# Nanobody substitutions against Required for excision 1-B domain-containing protein

The target, Required for excision 1-B domain-containing protein: MTGEAVRELLQRLRALQSERVETYRLFEEGHRAYLSSAPRYDFPRYRQLVHEVTVAFSGISREVLDIAGRLRDELGRPDLAQHLARLQEREQEKLQLTAQLQLARQQAQEQPEVDTHQQEVQELKHK

The starting nanobody, numbered sequentially along its chain: DVQLQASGGGSVQAGGSLRLSCVASQNISSFDELGWYRQVPGSQRERVALILQTIPVYAGSVEGRFTISRDNAKNSIYLQMNNLKPEDSAVYYCRAVDDNDYWGQGTQVTVSS

The two are predicted to dock like this:
């Protein structure tokens, strides 16, 4: 019984992580479309893309935290809940780095004469 | 109409630190962009550090040295500036964007060698 409940929560976690992957794909596609609109970069459109992506990730994160709470409080698995907390920290870092890289690429395209923008892009890609 | 009041500027030697504050006249939780821009006379304003929704992003020249943060309870945005360099000298403006675009009046930062 307890093992079945844990398995169900982990299956839901896998589905939520698949939603993250799809959300990142849409984020990159939207950013690529934004960059392709040169020379008329519409930063408000980029802001809207970030808004939509953030809403999606916030919903996913809420569900992951609910799963972690149930693992800890209802199923006696604080070890699994701790792993999910670390996952959430890494996902927050990944989102920030993704947005940072996207803005660095925009700067490099807007100001190709400023060589440090391209250097920043290369540095962020290795993170 | 939203008013933004920036403060915390001043003079500091290279390597020093300053903390800028910007207080909004209303709740800031709904803005699409909150952040800091800077301008040297004769140049366009440049992005320094922004919070896009919940995601902080930085200009490459300040990444690792500056940290943007917000306190929604105090309707405030902060910029912690560490390891300041003479090229960081500028007037710093806070900005908030929703359907409208609001700017603070700026605060001068001067970094001497």
């Amino acid at each position: 019984m307890t093992g079945e409940a844990v398995r169900e929560l982990l299956q839901r976690l896998r589905a939520l992580q698949s939603e993250r992957v799809e959300t990142y794909r849409l984020f990159e596609e939207g950013h690529r479309a934004y960059l392709s609109s040169a020379p008329r970069y519409d930063f408000p459109r980029y802001r809207q893309l970030v808004h939509e992506v953030t809403v999606a990730f916030s919903g996913i994160s809420r569900e992951v935290l609910d799963i972690a709470g149930r693992l800890r409080d209802e199923l006696g698995r604080p070890d699994l809940a701790q792993h999910l907390a670390r996952l959430q920290e890494r996902e927050q870092e990944k989102l920030q780095l993704t947005a940072q890289l996207q803005l660095a690429r925009q700067q490099a395209q807007e100001q190709p004469e400023v060589d440090t923008h391209q250097q920043e892009v290369q540095e962020l890609k290795h993170k | 109409d939203v008013q933004l009041q920036a403060s915390g500027g001043g003079s500091v030697q290279a390597g020093g630190s300053l903390r800028l504050s910007c207080v909004a006249s209303q709740n800031i939780s709904s803005f699409d962009e909150l952040g800091w821009y800077r301008q040297v006379p004769g140049s366009q304003r440049e992005r320094v550090a922004l919070i896009l929704q919940t995601i902080p992003v930085y200009a490459g020249s300040v990444e690792g040295r500056f940290t943007i943060s917000r306190d929604n309870a105090k309707n405030s945005i902060y910029l912690q500036m560490n390891n300041l360099k003479p090229e960081d000298s500028a007037v710093y403006y806070c900005r908030a964007v929703d359907d409208n675009d609001y700017w603070g009046q700026g605060t001068q930062v001067t970094v001497s060698s």

Nothing was measured: every structure and every effect on binding is a model's prediction.

## CDR2 along the target's helices

The first candidate combined P56S and Y58F, and binding was predicted to be far poorer. The binder's P56 had rested on the target's Q96 and formed a backbone hydrogen bond to it, while Y58 formed another to the target's Q100. No reliable bound structure emerged. Serine may have loosened the loop, but the pairing hid which substitution mattered.

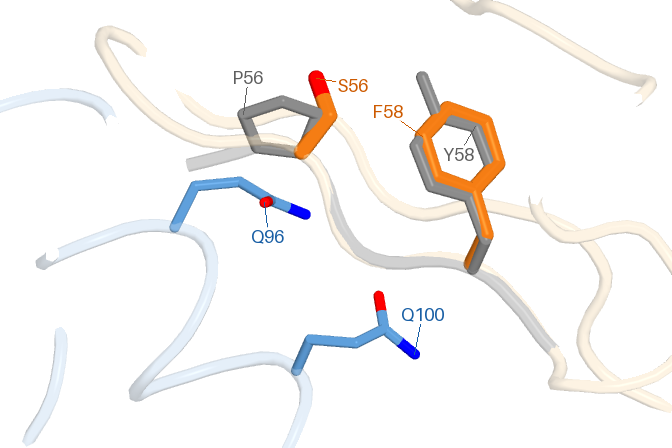
P56S and Y58F overlaid on the earlier pose by the target's Q96 and Q100, with old side chains gray, new ones orange and target residues blue. These views use one predicted model apiece and draw its polar contacts as dashes; only those that persist from model to model count as bonds in the text.

Predicted binding by the Q53D variant trailed that of the working design, still the starting nanobody. Q53 had hydrogen-bonded to the target's H51 and lain against its H51 and T54. Aspartate is shorter and negatively charged, and may have reached these partners poorly in this version of the loop, though the pose was too uncertain to tell.

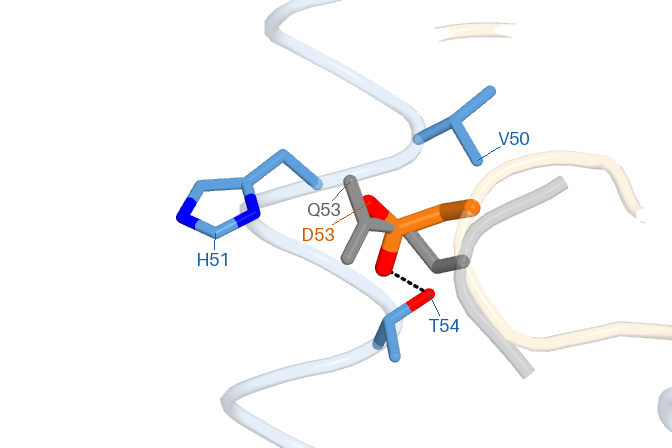
Q53D with the target's V50, H51 and T54.

Carrying Y58V, the binder was expected to attach more firmly. Valine kept the hydrogen bond to the target's Q100, which used the backbone and so needed no aromatic ring. That unchanged contact did not explain the gain. This candidate became the working design.

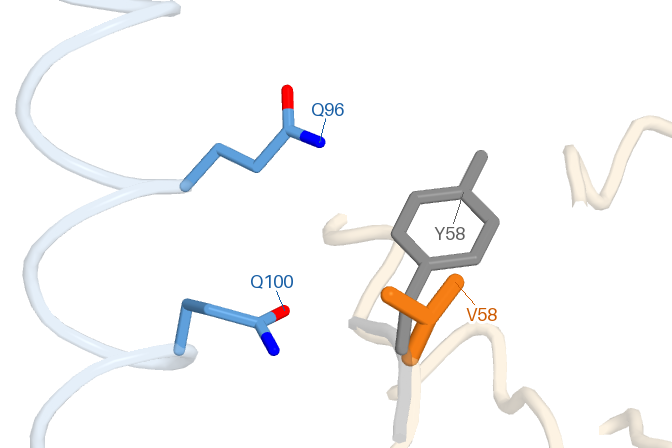
Y58V with the target's Q96 and Q100.

With P56D and R95K made together, binding was likely to be much poorer. Aspartate put a charge where proline had leaned on the target's Q96. Lysine, in CDR3, preserved a positive charge that had sat close to the target's equally positive R47. The complex could not be modelled with confidence, and neither substitution could be singled out.

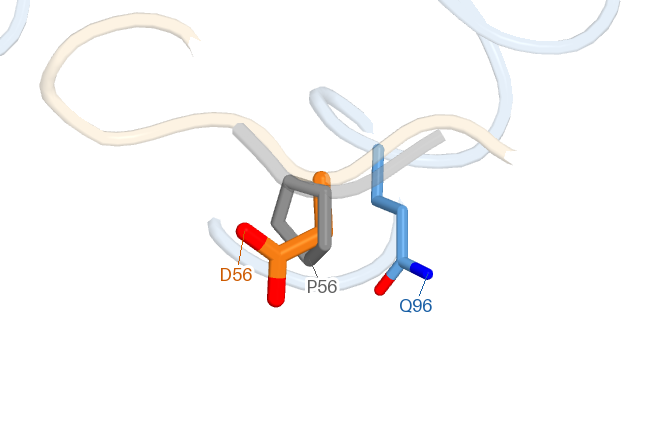
P56D overlaid on the earlier pose by the target's Q96.

Modelled binding by the variant with I55Y and V58Y fell far behind that of the working design. I55 had made a hydrophobic contact with the target's L95, and V58 the backbone bond to its Q100; the candidate had no dependable pose. Undoing Y58V probably cost something, and a long, polar-tipped ring at 55 may have added crowding.

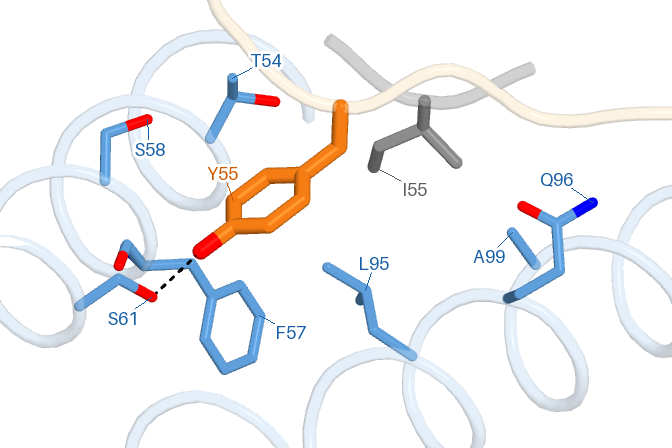
I55Y with the target's T54, L95, Q96 and A99.

Carrying P56A alone, the binder was predicted to hold much less firmly. No convincing pose remained. Alanine can still make a backbone hydrogen bond, so that ability alone was evidently insufficient beside the target's Q96. A small, less constrained residue may have supported the loop poorly, which would also fit the serine and aspartate candidates.

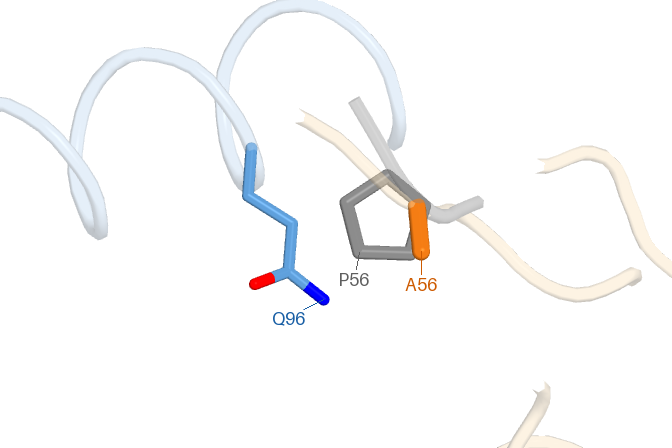
P56A overlaid on the earlier pose by the target's Q96.

When L52F was made, the model expected far poorer binding. L52 had nestled among the target's F43, Y46, R47 and V50, and with phenylalanine the placement became uncertain. Both side chains are hydrophobic, so shape was the likelier problem: a rigid ring may not have fitted where branched leucine did.

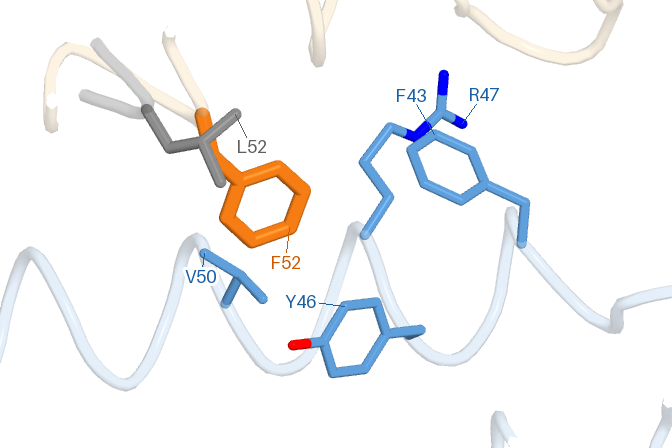
L52F with the target's F43, Y46, R47 and V50.

Predicted binding by the variant with P56F and V57L surpassed that of the working design. F56 retained the backbone bond to the target's Q96, though not proline's packing, so proline was not indispensable. L57 kept valine's contacts with the target's A99 and L103 and also reached Q100. Elsewhere, I55 gained the target's A99, while L52 lost its F43 and Y46, and Q53 its V50. Leucine's extra length plausibly helped, but the credit belonged to the pair, and both were carried forward.

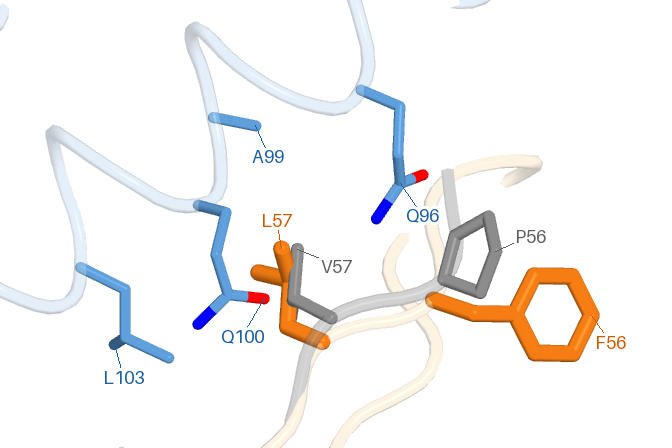
P56F and V57L with the target's Q96, A99, Q100 and L103.

Carrying T54L and I55P, the binder was expected to attach far less firmly. Its T54 had touched the target's own T54, and I55 the target's L95 and A99. No trustworthy complex was obtained. Proline restricts the backbone and removes an amide hydrogen, so it may have distorted the loop, although leucine's share was unknown.

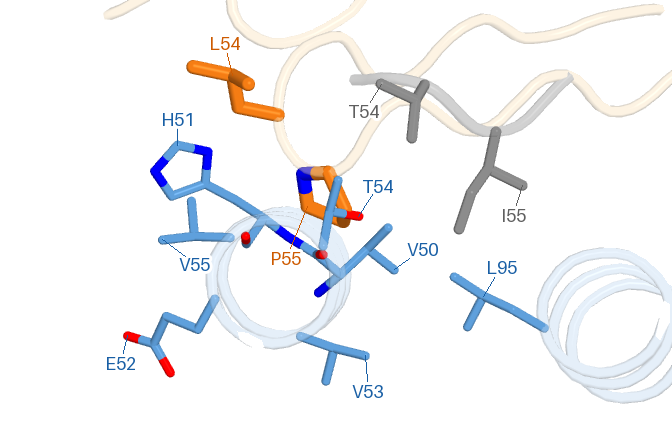
T54L and I55P overlaid on the earlier pose by the target's V50, T54 and L95.

## CDR1 and the target's R47 to H51

With D32W, binding was likely to be poorer. D32 had lain against the target's R47; tryptophan kept that contact, spread onto Q48 and H51, and hydrogen-bonded to H51. However, the binder's framework R47 lost its salt bridge to the target's E110. That loss, or the removal of a negative charge near the target's arginine, may have outweighed the added surface.

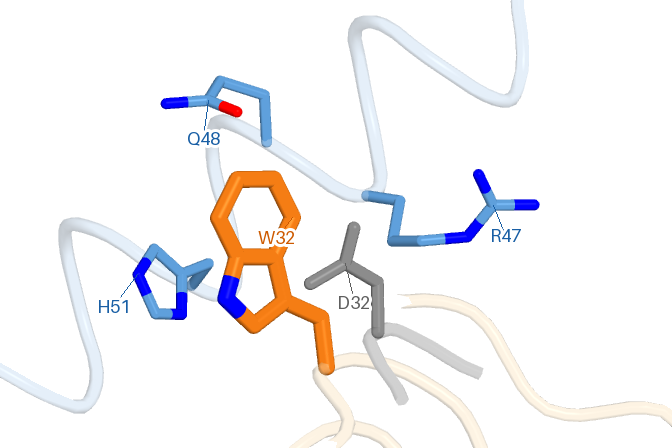
D32W with the target's R47, Q48 and H51.

## CDR2 from the target's H51 to L103

Computed binding by the variant with T54F and I55L exceeded that of the working design. Where threonine had touched only the target's T54, phenylalanine also reached its F57, Q92 and L95. L55 stayed on the target's L95 and exchanged A99 for T54. Covering this largely hydrophobic patch probably outweighed the packing lost between E33 and the target's R47, and between L57 and its L103. Neither substitution was tested alone, and both entered the working design.

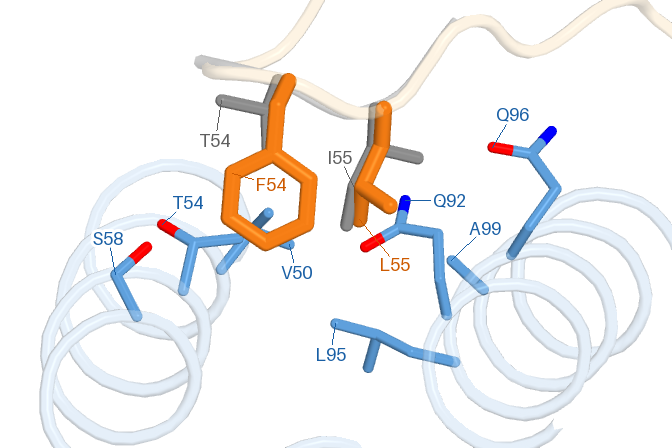
T54F and I55L with the target's T54, Q92, L95 and A99.

Carrying Q53E, the binder was predicted to attach about as firmly as before. Glutamate, nearly the same shape as glutamine, kept the hydrogen bond to the target's H51 and the packing on its H51 and T54, while L57 regained the target's L103. A negative charge seemed tolerable here but brought no clear advantage, and Q53 stayed.

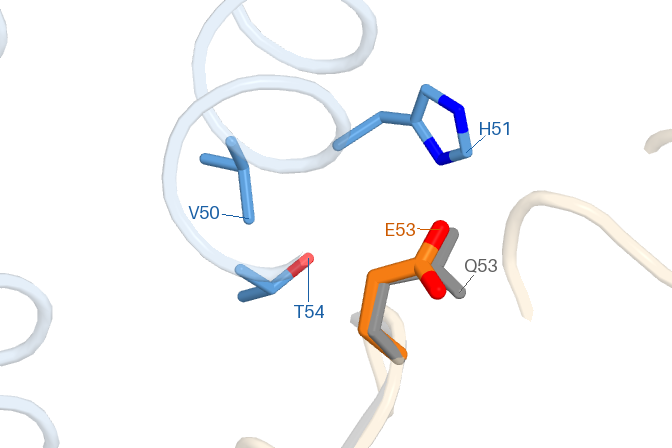
Q53E with the target's V50, H51 and T54.

Once L57Y was made, modelled binding was poorer. Leucine had sat on the target's A99 and Q100, whereas tyrosine met its F43 and Q106 in a shifted pose. CDR1 gained contacts with the target's H51 and R47, but Q53 lost its hold on H51 and F54 left the target's F57. The ring was probably too large for a site that had accepted valine and leucine.

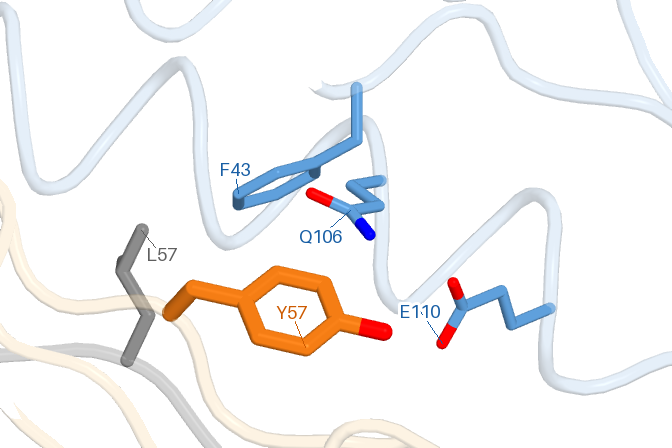
L57Y with the target's F43, Q106 and E110, the old binder overlaid on the new pose.

Predicted binding by the variant with L55V and F56W lagged far behind that of the working design. Residue 55 left the target's T54 and L95 for A99. W56 lost the backbone bond to the target's Q96 and only grazed Q96, Q100 and L103. The binder shifted, with the same gains in CDR1 and losses at Q53 and F54 as for L57Y. Valine may have been too short, tryptophan too bulky, or both.

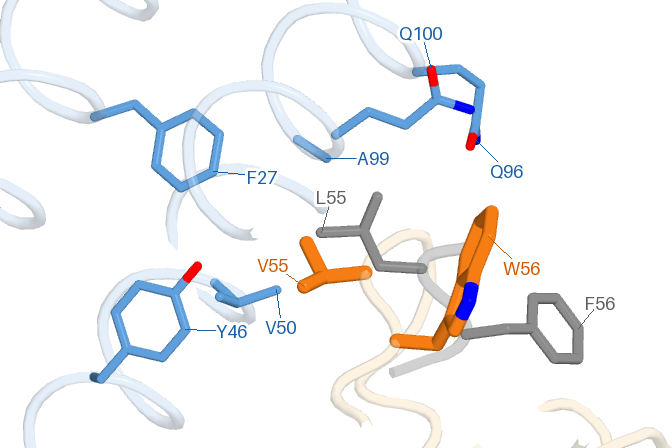
L55V and F56W with the target's V50, Q96, A99 and Q100, the old binder overlaid on the new pose.

Carrying L55W, the binder was expected to grip far less firmly. Leucine had fitted against the target's T54 and L95, while tryptophan yielded no credible pose. Taken with the earlier tyrosine candidate, this suggested too little room for a large aromatic side chain at 55.

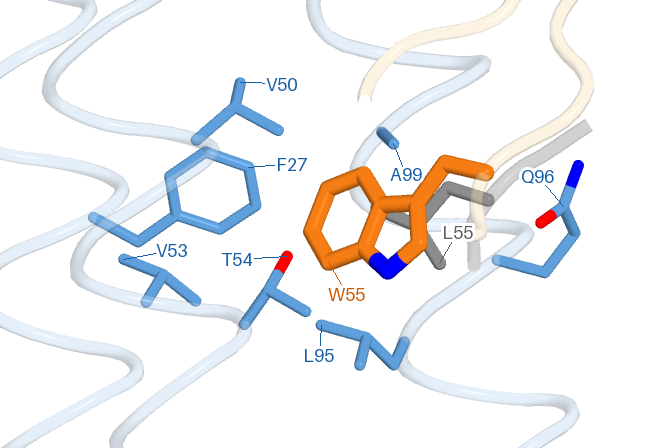
L55W with the target's V50, T54, L95 and A99.

When Q53D was made again, in the current working design, binding was predicted to be better. Aspartate gave up glutamine's packing on the target's H51 but hydrogen-bonded to both H51 and the target's T54, and L57 recovered the target's L103. Since glutamate had made little difference, the shorter geometry probably mattered more than charge alone. The substitution had scored worse in the starting nanobody, so the intervening changes at 54 to 58 had presumably positioned it more favorably. It was carried forward.

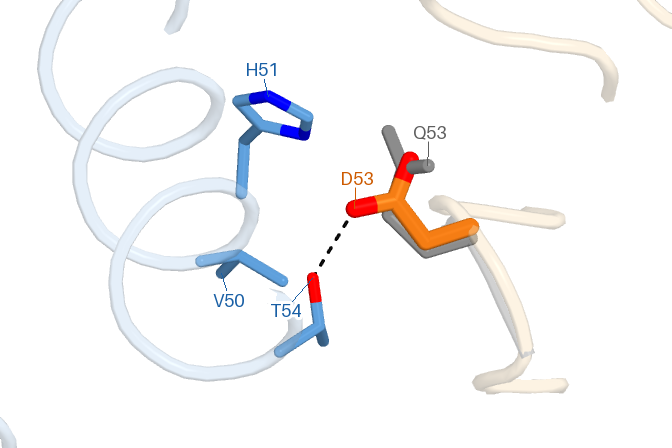
Q53D with the target's V50, H51 and T54.

## CDR1 and the target's R47

Modelled binding by the E33R variant fell far short of that of the working design. E33 had formed a salt bridge with the target's R47, and its replacement left no well-defined complex. Arginine removed the attraction and probably added repulsion, especially with the binder's R95 already near that same target residue.

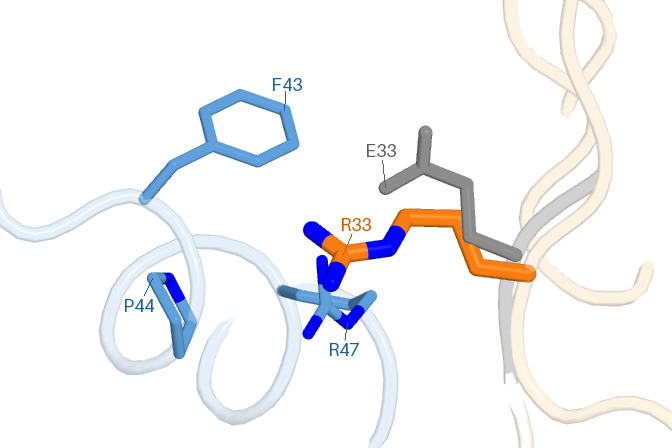
E33R overlaid on the earlier pose by the target's F43, P44 and R47.

## The interface as a whole

The best design carried Q53D, T54F, I55L, P56F, V57L and Y58V, all in CDR2. Its interface was modelled with confidence, and its predicted binding was far better than that of the starting nanobody.

Its sequence: DVQLQASGGGSVQAGGSLRLSCVASQNISSFDELGWYRQVPGSQRERVALILDFLFLVAGSVEGRFTISRDNAKNSIYLQMNNLKPEDSAVYYCRAVDDNDYWGQGTQVTVSS

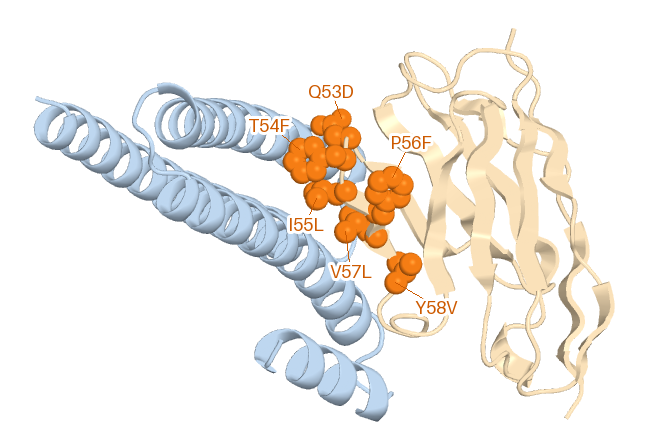
The final complex, with the target pale blue, the binder pale orange and side chains that differ from the start as orange spheres.

The predictions favored a binder that gripped the target's helices mainly through CDR2: leucine at 52 against the target's R47 and V50, phenylalanine at 54 across its T54, F57, Q92 and L95, leucine at 55 on T54 and L95, and leucine at 57 along A99, Q100 and L103. F56 and V58 supplied backbone hydrogen bonds to the target's Q96 and Q100. The preferences at 54 to 57 came from paired substitutions, so their individual contributions remained uncertain.

Around this core, the models favored an acidic residue at 33 facing the target's R47 and, once the neighboring loop residues had changed, a short acid at 53 bonding to its H51 and T54. The binder's unchanged R47 and L50 lay against the target's F43, and E63 ended up in a salt bridge with its K127.

The predictions argued against a positive charge at 33, tryptophan at 32, alanine at 56, and the aromatic rings tried at 52, 55 and 57. Proline or valine at 55, and serine, aspartate or tryptophan at 56, were also suspect, though tested only in pairs. Overall, the models favored hydrophobic side chains sized to each site, with the hydrogen bonds and the E33 salt bridge kept intact.